Mutating a nanobody against a bacterial YCII-related domain-containing protein

The target, a bacterial YCII-related domain-containing protein or possibly one domain of it: MFVISITYTKSASEIDALLTAHKQFLNEQYADGVFLMSGRKVPRSGGIIIADATDRAEVEAIIETDPFYIGGVAEYEITEFVPSMTAEALSVFRHISDRN

The starting binder, a nanobody: EVQLLESGGGLVQPGGSLRLSCAASGFTMSDYYMSWVRQAPGKGPEWVSGIIMKSGTTYYAASVKGRFTISRDNSKNTLYLQMNSLRAEDTAVYYCARRNAGSPNFSGYPRGQGTLVTVSS

Predicted starting complex, target first:
């Protein structure tokens, strides 16, 4: 699984101009099951996305279609992790043994 | 039940081309994100390409971009991978894989048995 950390590099007005398109991008990835959740950083400096993808190359390819990426208004940091422990409500994501 | 069947693999020389097919049954592909994933001997799975079957939006790994083309035919419930300018490093078993759309079960995906592609002189 992956944590995608988005850090804004442009003004709030430049971010807000792309926000509707960015939300449409997010909704497409939710519908496809690649993105699991996202939210605003506190304090507001960007966002976090949690993704269930095959590998980093898939995450990178998807990010390249993000209006924030295309518009050059944010930087992206991708961290892969193995969800070896979860709350019971998230047990479907728990990695117990060999990967598929 | 969900079934996926890959075909079109074989032996090809470097620079050659192959077209892979994936036929689905037990579900409607157009409701899903579909992908090609390959696994070379002794290596882990490597994502190659994906497509949002409804919209036709495509994604490629950097290693195959410009050489491979993912496509679909929703009326035939079928996914394709056109592979051009093949290299020895493309040698792998190629799997067609379904992602869940909005489902709580995201940790695994249905896939077929795979089709072997061997690129060798």
């Amino acid at each position: 699984m992956f944590v995608i950390s988005i850090t804004y590099t442009k003004s709030a007005s430049e971010i807000d101009a792309l926000l509707t398109a960015h939300k449409q991008f997010l909704n497409e990835q939710y519908a496809d099951g690649v993105f699991l959740m996202s939210g605003r950083k506190v304090p507001r400096s960007g966002g976090i996305i949690i993704a269930d993808a095959t590998d980093r190359a898939e995450v990178e390819a998807i990010i390249e279609t993000d209006p924030f990426y295309i518009g050059g208004v944010a930087e992206y940091e991708i961290t892969e992790f193995v969800p070896s422990m979860t709350a019971e409500a998230l047990s479907v994501f728990r990695h117990i043994s060999d990967r598929n | 039940e969900v079934q996926l069947l890959e075909s079109g693999g074989g032996l090809v020389q470097p620079g050659g081309s192959l077209r892979l097919s994936c036929a689905a049954s037990g579900f409607t592909m157009s409701d899903y994100y579909m992908s090609w994933v390959r696994q070379a001997p002794g290596k882990g799975p490597e994502w190659v390409s994906g497509i949002i079957m409804k919209s036709g939006t495509t994604y490629y790994a950097a290693s195959v971009k410009g050489r491979f083309t993912i496509s679909r035919d929703n009326s035939k419930n079928t996914l394709y991978l056109q592979m051009n300018s093949l290299r020895a490093e493309d040698t792998a078993v190629y799997y067609c894989a379904r992602r869940n759309a909005g489902s709580p079960n995201f940790s695994g995906y249905p896939r077929g048995q795979g089709t072997l592609v061997t690129v060798s002189s």

Residues are numbered sequentially along each chain, not by an antibody scheme. All complexes here are modeled, and all binding outcomes are predictions drawn from them, not measurements.

The target site is rich in acidic residues. Binder Tyr33 in CDR1 and Arg99 in CDR3 converge on target Glu58, Ile52 in CDR2 lies against target Glu28 and Asp32, and Phe106 in CDR3 meets target Asp52. The framework also takes part: Trp47 and Tyr59 rest on the target helix carrying Ala61, and Lys65 pairs with target Glu64. Each mutant is made from, and compared with, the best binder so far, called the parent sequence.

1. The mutation p.Asn105Ser shortens a CDR3 residue that only grazes target Val92. It is predicted to be beneficial, and the mutant becomes the parent sequence. Ser105 hydrogen-bonds to target Asp52 through both backbone and side chain, although binder Val37 leaves target Thr54. The small hydroxyl side chain probably lets the loop settle close to the carboxylate.

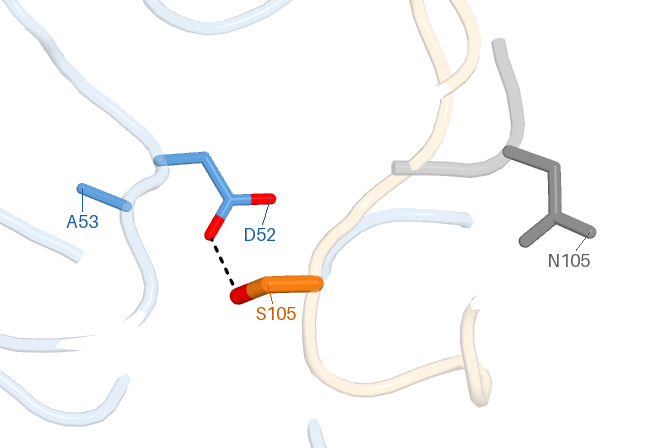
p.Asn105Ser near target Asp52 and Ala53, with the old binder overlaid on the new pose, the old side chain gray, the new one orange and target residues blue. In every panel, a dashed line is a polar contact in that particular model; some don't hold up in repeat predictions, and the text doesn't count them.

2. In p.Gly102Trp, a bulky ring replaces a CDR3 glycine that brushes target Gly33, Val92 and Phe93. Predicted affinity is lower. Trp102 rests against target Val92, but binder Ser105 loses its bonds to target Asp52 and binder Arg99 comes away from target Gly33. Accommodating the ring appears to displace the loop.

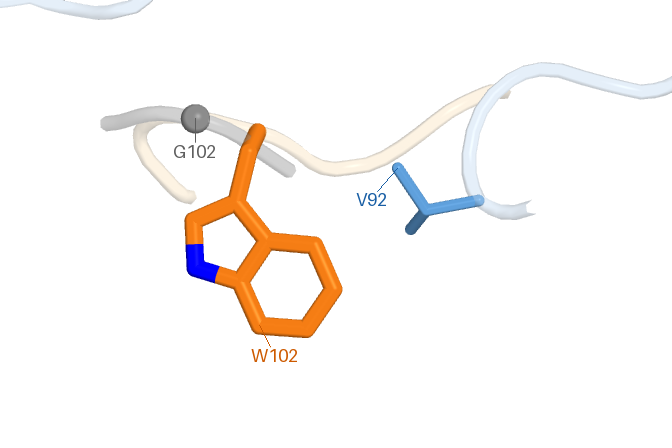
p.Gly102Trp with target Val92.

3. Pro104 in CDR3 lies against target Val92 and Phe93, and p.Pro104Leu swaps it for a more flexible hydrophobic residue. This is computed to be strongly unfavorable. Leu104 reaches target Met1, Pro83, Phe93 and Arg94, while hydrogen bonds disappear from binder Ser105 to target Asp52 and from binder Trp47 to target Glu58. Proline's restricted backbone may matter more than leucine's longer reach.

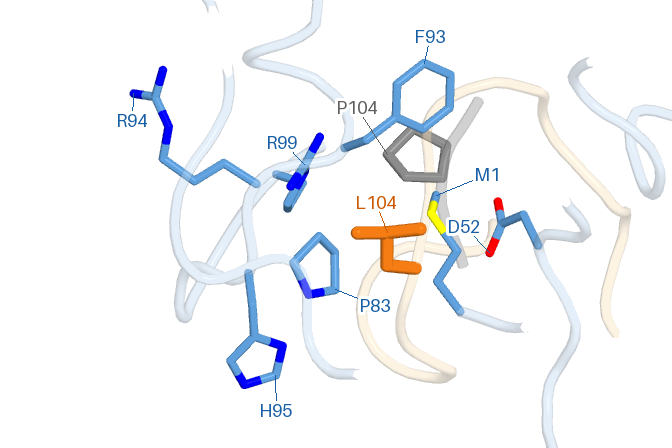
p.Pro104Leu among target residues including Met1, Pro83, Phe93 and Arg94.

4. The pair p.Tyr33Phe + p.Pro104Tyr removes the hydroxyl from a tyrosine that touches target Asp32 and Val34 and bonds to Glu58, and replaces the proline beside target Val92 and Phe93. It is expected to hurt. Phe33 makes only faint contact, and Tyr104 keeps just target Val92. Binder Trp47 and Ser105 also lose hydrogen bonding. Either mutation could be responsible.

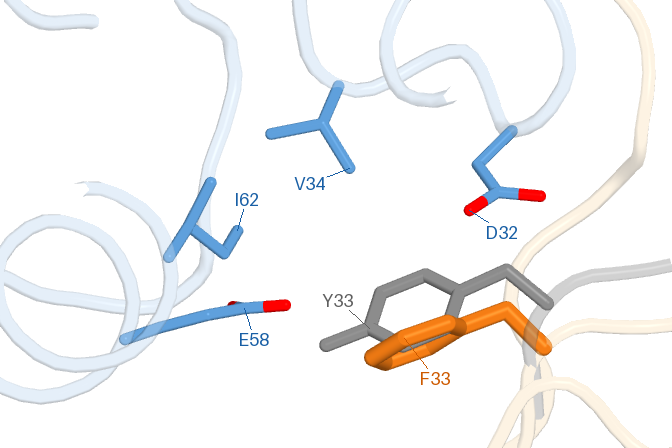
p.Tyr33Phe with target Asp32, Val34, Glu58 and Ile62.

5. With p.Arg99Tyr, CDR3 gives up an arginine that lies on target Gly33 and Val34, bonds to the backbone of target Asp52 and forms a salt bridge with target Glu58. Predicted affinity is much lower. The mutant cannot be placed reliably on the target, so its contacts are unknown. A neutral ring presumably cannot replace a charged group that donates hydrogen bonds in several directions.

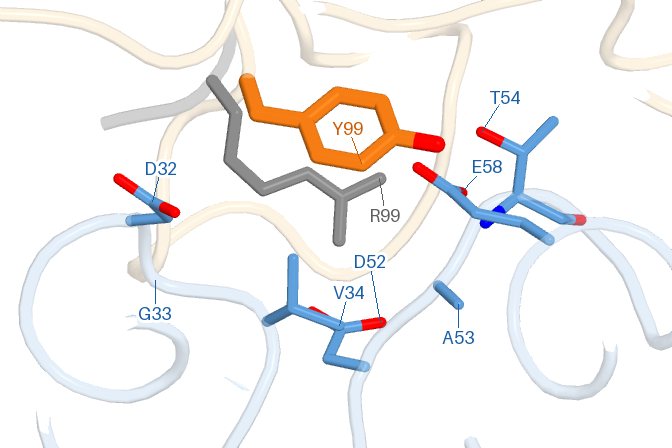
p.Arg99Tyr overlaid on the parent's pose, near target Gly33, Val34, Asp52 and Glu58.

6. The mutation p.Gly102Ser adds a small side chain where the binder skims target Gly33, Val92 and Phe93. It is predicted to be highly deleterious, and no dependable binding arrangement emerges. Since both serine and tryptophan fare poorly, the loop may need a backbone conformation that glycine adopts most easily.

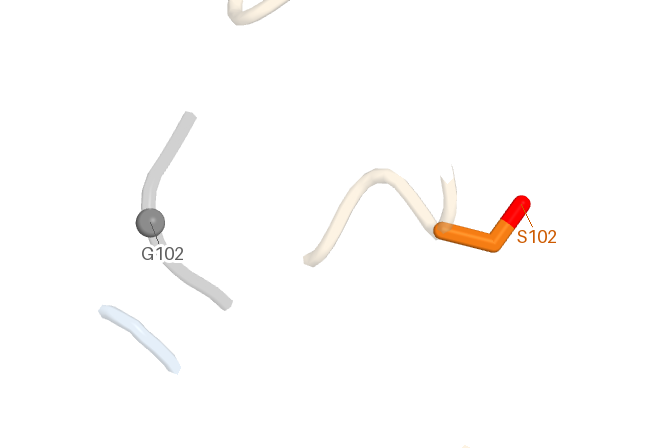
p.Gly102Ser overlaid on the parent's pose, with no target residue close enough to draw.

7. In p.Arg99Ile, a branched hydrocarbon replaces the arginine linking target Glu58 and the backbone of target Asp52. This is predicted to diminish binding sharply. The binder's position becomes uncertain. Isoleucine has neither a charge nor a side-chain donor, which suggests that hydrophobic bulk is not enough here.

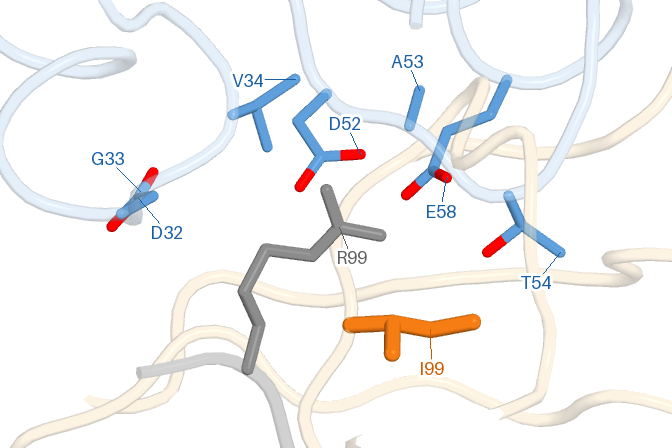
p.Arg99Ile overlaid on the parent's pose, near target Gly33, Val34, Asp52 and Glu58.

8. Asn100 in CDR3 makes marginal contact with target Gly33, and p.Asn100Asp changes its amide to a carboxylate. The result is computed to be very unfavorable, with no trustworthy pose. The acidic site may repel the new charge, or the amide may help shape the loop.

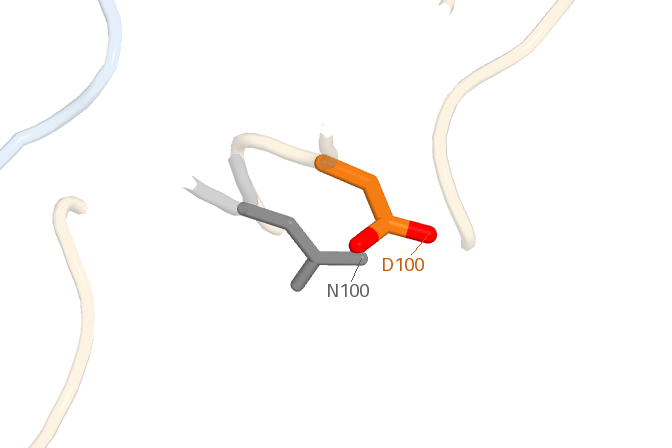
p.Asn100Asp overlaid on the parent's pose, with no target residue in drawing range.

9. The mutant p.Ala101Ser + p.Pro104Leu alters a CDR3 alanine that grazes target Tyr30 through Gly33, along with the proline on target Val92 and Phe93. It is expected to hurt considerably. Ser101 has no lasting contact, and Leu104 keeps proline's partners. However, binder Ser105 loses its backbone bond to target Asp52, and binder Arg99 leaves target Gly33. Leucine alone is costly in mutant 3, so the serine's effect is unclear.

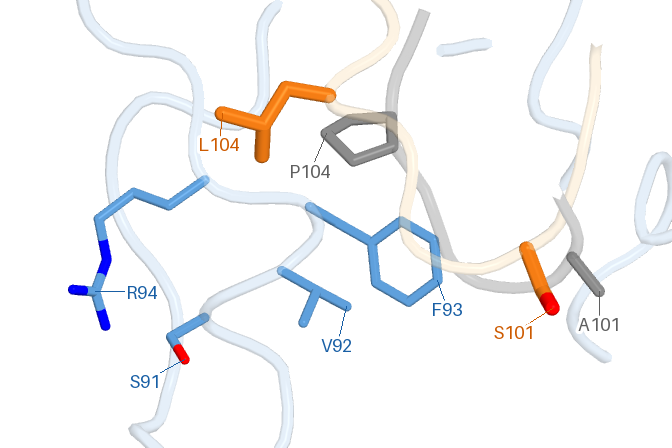
p.Ala101Ser + p.Pro104Leu near target Ser91 through Arg94, with the old binder overlaid on the new pose.

10. The mutation p.Ser107Asp puts an acid at a CDR3 position with no consistent target contact. It is predicted to be deleterious. Asp107 finds no partner either, yet binder Ser105 loses its bonds to target Asp52. The effect seems indirect, perhaps through loop shape or longer-range repulsion.

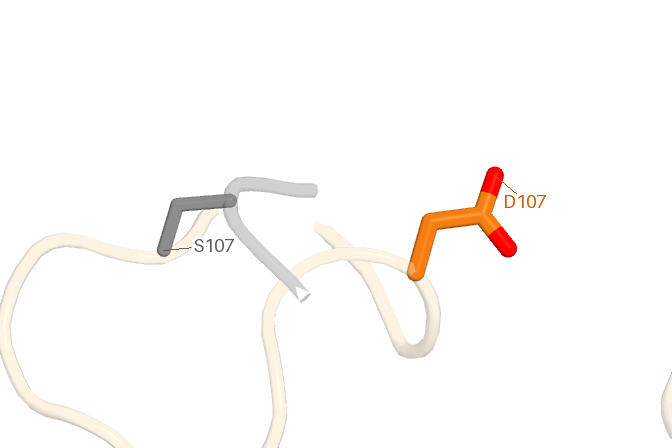
p.Ser107Asp, with the old binder overlaid on the new pose and no target residue near enough to show.

11. In p.Tyr33Arg, a positive side chain replaces the ring that touches target Asp32 and Val34 and bonds to Glu58. This is predicted to boost binding, and it joins Ser105 in the parent sequence. Arg33 retains contact with target Val34, forms a salt bridge with target Asp32 and hydrogen-bonds to target Gln29. Binder Arg99 gains a salt bridge with target Asp52 and a bond to the backbone of target Asp32. Better charge pairing apparently outweighs the loss of some packing and of the Ser105 backbone bond.

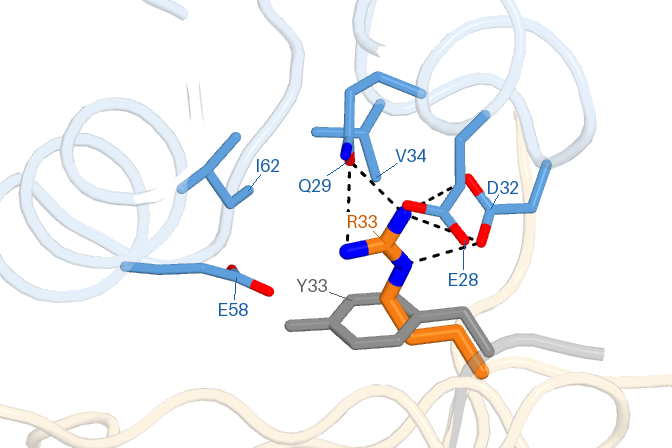
p.Tyr33Arg with target Gln29, Asp32, Val34 and Glu58.

12. The mutation p.Arg99Ser truncates the arginine that now bonds to the target backbone at Asp32, Gly33 and Asp52 and pairs with the Asp52 carboxylate. Predicted affinity is far lower. Ser99 makes no stable contact, and binder Ile52 leaves target Glu28. A new salt bridge from binder Arg33 to target Glu58 does not compensate. Taken with tyrosine and isoleucine, this points to a need for arginine's reach, charge and donors together.

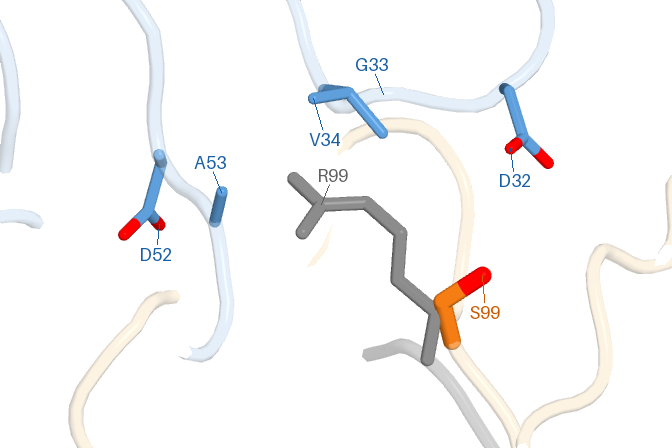
p.Arg99Ser with target Asp32, Gly33, Val34, Asp52 and Ala53.

13. The pair p.Arg33Tyr + p.Met53Ser removes the arginine engaging target Gln29, Asp32 and Val34, and shortens a CDR2 methionine with no regular partner. It is predicted to be neutral, so the parent sequence stays. Tyr33 recovers its former contacts, Ser53 bonds to target Asp32 through backbone and side chain, and binder Ile52 gains packing. Because tyrosine alone is the poorer choice in mutant 11, Ser53 plausibly offsets the reversion.

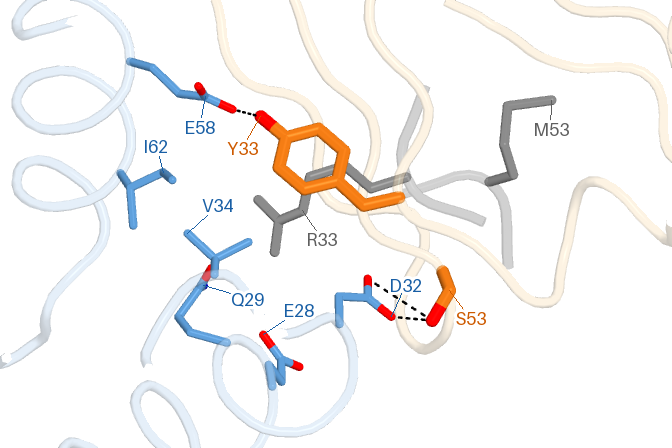
p.Arg33Tyr + p.Met53Ser with target Glu28, Gln29, Asp32 and Glu58.

14. Ser103 in CDR3 only brushes target Asp52, and p.Ser103Trp greatly enlarges it. Predicted affinity is about the same, and the mutation is not kept. Trp103 merely skims target Val92 and Phe93, so it probably buries little of its surface.

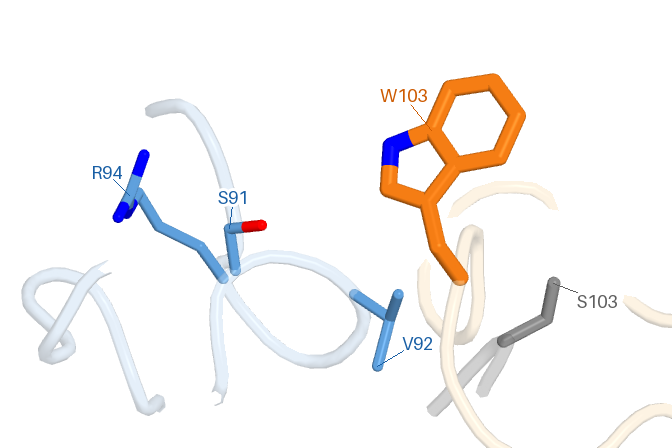
p.Ser103Trp with target Ser91, Val92 and Arg94.

15. The mutation p.Arg33Lys keeps a positive charge at the position facing target Gln29, Asp32 and Val34. It is computed to be strongly unfavorable. Lys33 still touches target Asp32, but its salt bridge goes to target Glu58, and the Gln29 and Val34 contacts vanish. Charge alone seems insufficient: lysine's amine lacks the broad, flat shape of arginine's guanidinium group.

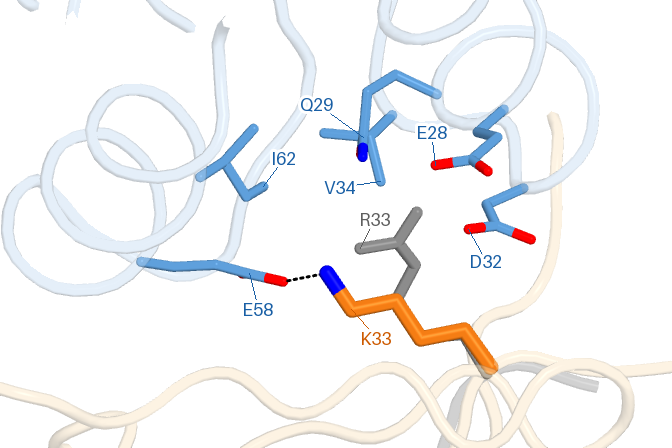
p.Arg33Lys with target Gln29, Asp32, Val34 and Glu58.

16. In p.Ser103His, an imidazole replaces the hydroxyl on the fringe of target Asp52. This is expected to make little difference, and the parent sequence is retained. His103 has the same glancing contact. As with tryptophan, the position appears tolerant because it hardly engages the target.

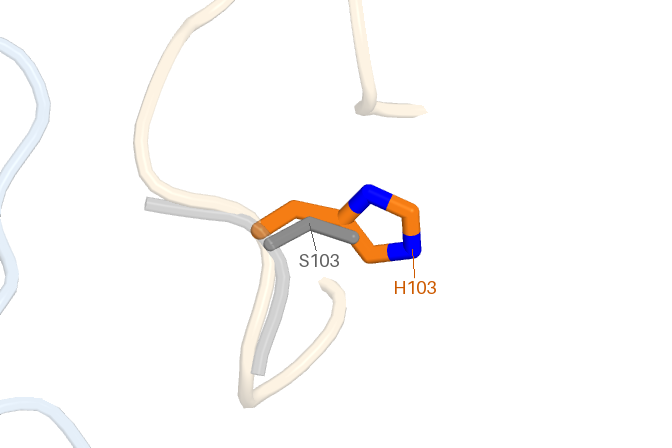
p.Ser103His, with no target residue close enough to draw.

17. The mutant p.Ile52Ser + p.Ala101Arg changes the isoleucine against target Glu28 and the alanine grazing target Asp32. Predicted affinity is higher, and both mutations enter the parent sequence. Binder Ser52 hydrogen-bonds to target Glu28 and Asp32, while Arg101 lies against that aspartate and the binder's Met53 backbone bonds to it. Binder Arg33 loses its bond to target Gln29 but adds a salt bridge with target Glu58. A hydroxyl likely suits these carboxylates better than a hydrocarbon, and extra positive charge may help, but the contributions cannot be separated.

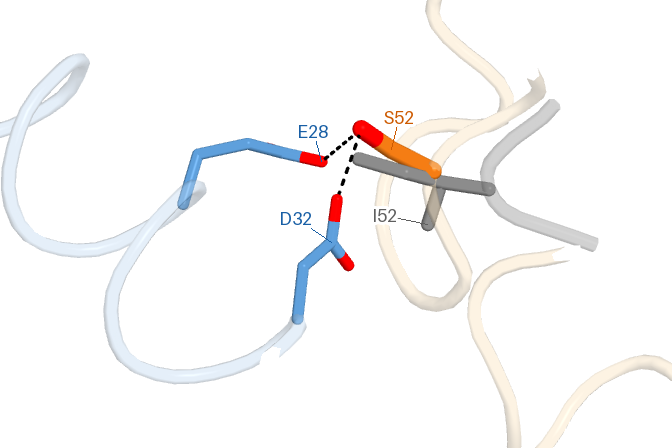
p.Ile52Ser with target Glu28 and Asp32.

18. With p.Ser52Ile + p.Pro104Leu, aliphatic side chains replace the serine bonded to target Glu28 and Asp32 and the proline on target Val92 and Phe93. The pair is predicted to diminish binding greatly. Ile52 touches target Glu28 without bonding, and Leu104 scarcely reaches proline's partners. Binder Arg33 and Trp47 lose their polar links to target Glu58, and binder Met53 loses its backbone bond. Since Leu104 is costly alone, this does not isolate the value of Ser52.

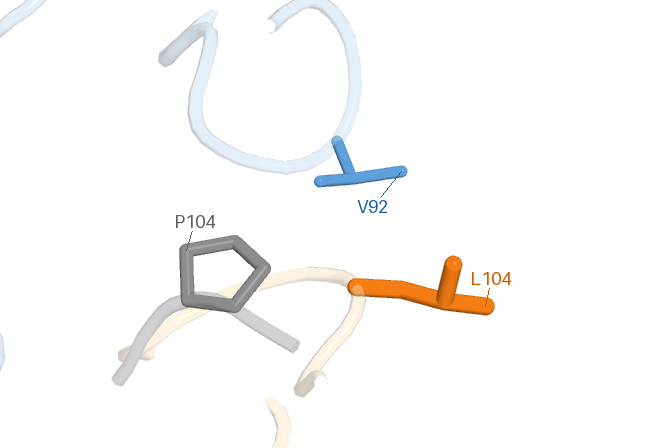
p.Pro104Leu near target Val92, with the old binder overlaid on the new pose.

19. The pair p.Ser35His + p.Pro104Tyr enlarges a CDR1 serine that brushes target Glu58 and the proline beside target Val92 and Phe93. It is predicted to be deleterious. His35 makes only faint contact, and Tyr104 shifts to target Val82 and His95. Binder Arg33 and Tyr109 gain hydrogen bonds, while Trp47 and Ser105 lose hydrogen bonding. Removing proline may again disturb the loop, though histidine could contribute.

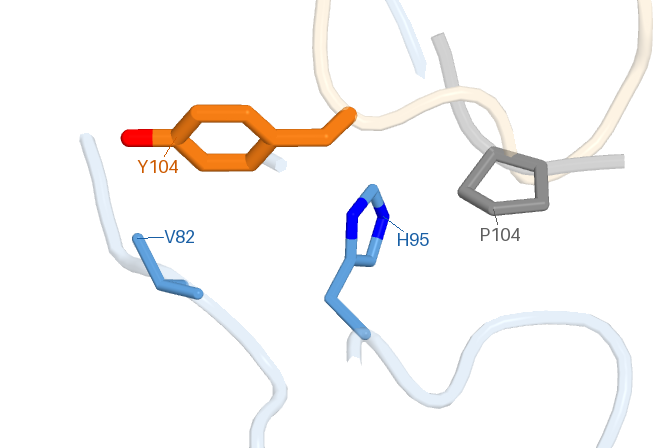
p.Pro104Tyr near target Val82 and His95, with the old binder overlaid on the new pose.

The best design overall is mutant 17, carrying p.Tyr33Arg + p.Ile52Ser + p.Ala101Arg + p.Asn105Ser. Its predicted affinity is far higher than that of the starting binder, and its interface is modeled with confidence.

Its sequence: EVQLLESGGGLVQPGGSLRLSCAASGFTMSDYRMSWVRQAPGKGPEWVSGISMKSGTTYYAASVKGRFTISRDNSKNTLYLQMNSLRAEDTAVYYCARRNRGSPSFSGYPRGQGTLVTVSS

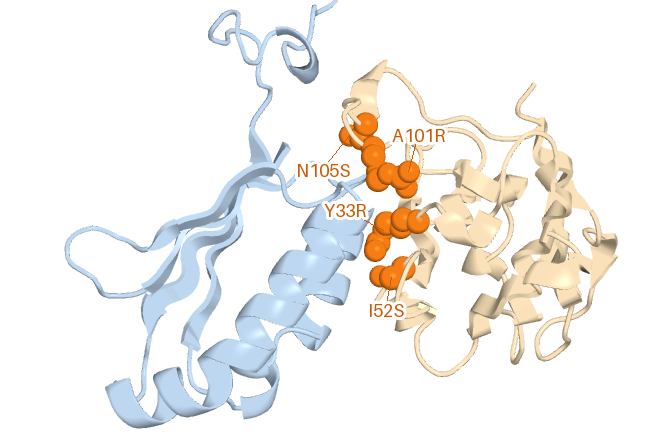
The whole final complex, with the target pale blue, the binder pale orange and side chains that differ from the start as orange spheres.

The predictions favor a binder that meets this target's carboxylates with arginines and small hydrogen-bond donors. Binder Arg33 pairs with target Asp32 and Glu58, and binder Arg99 holds target Asp52 and nearby backbone. Serine is favored at binder position 105, facing target Asp52. Binder Ser52 and Arg101 are favored as a pair near target Glu28 and Asp32. In the final model, binder Trp47, Tyr59 and Lys65 engage the target helices, Ser55 bonds to target Glu28, and Phe106 lies on target Phe93 through His95, although no mutant tests these positions.

The predictions also favor keeping binder Gly102 and Pro104, probably for CDR3 shape, whereas position 103 accepts larger rings without benefit. They argue against lysine at binder position 33, acids at 100 or 107, replacing Arg99, and adding hydrophobic bulk to CDR3 at the expense of its hydrogen bonds.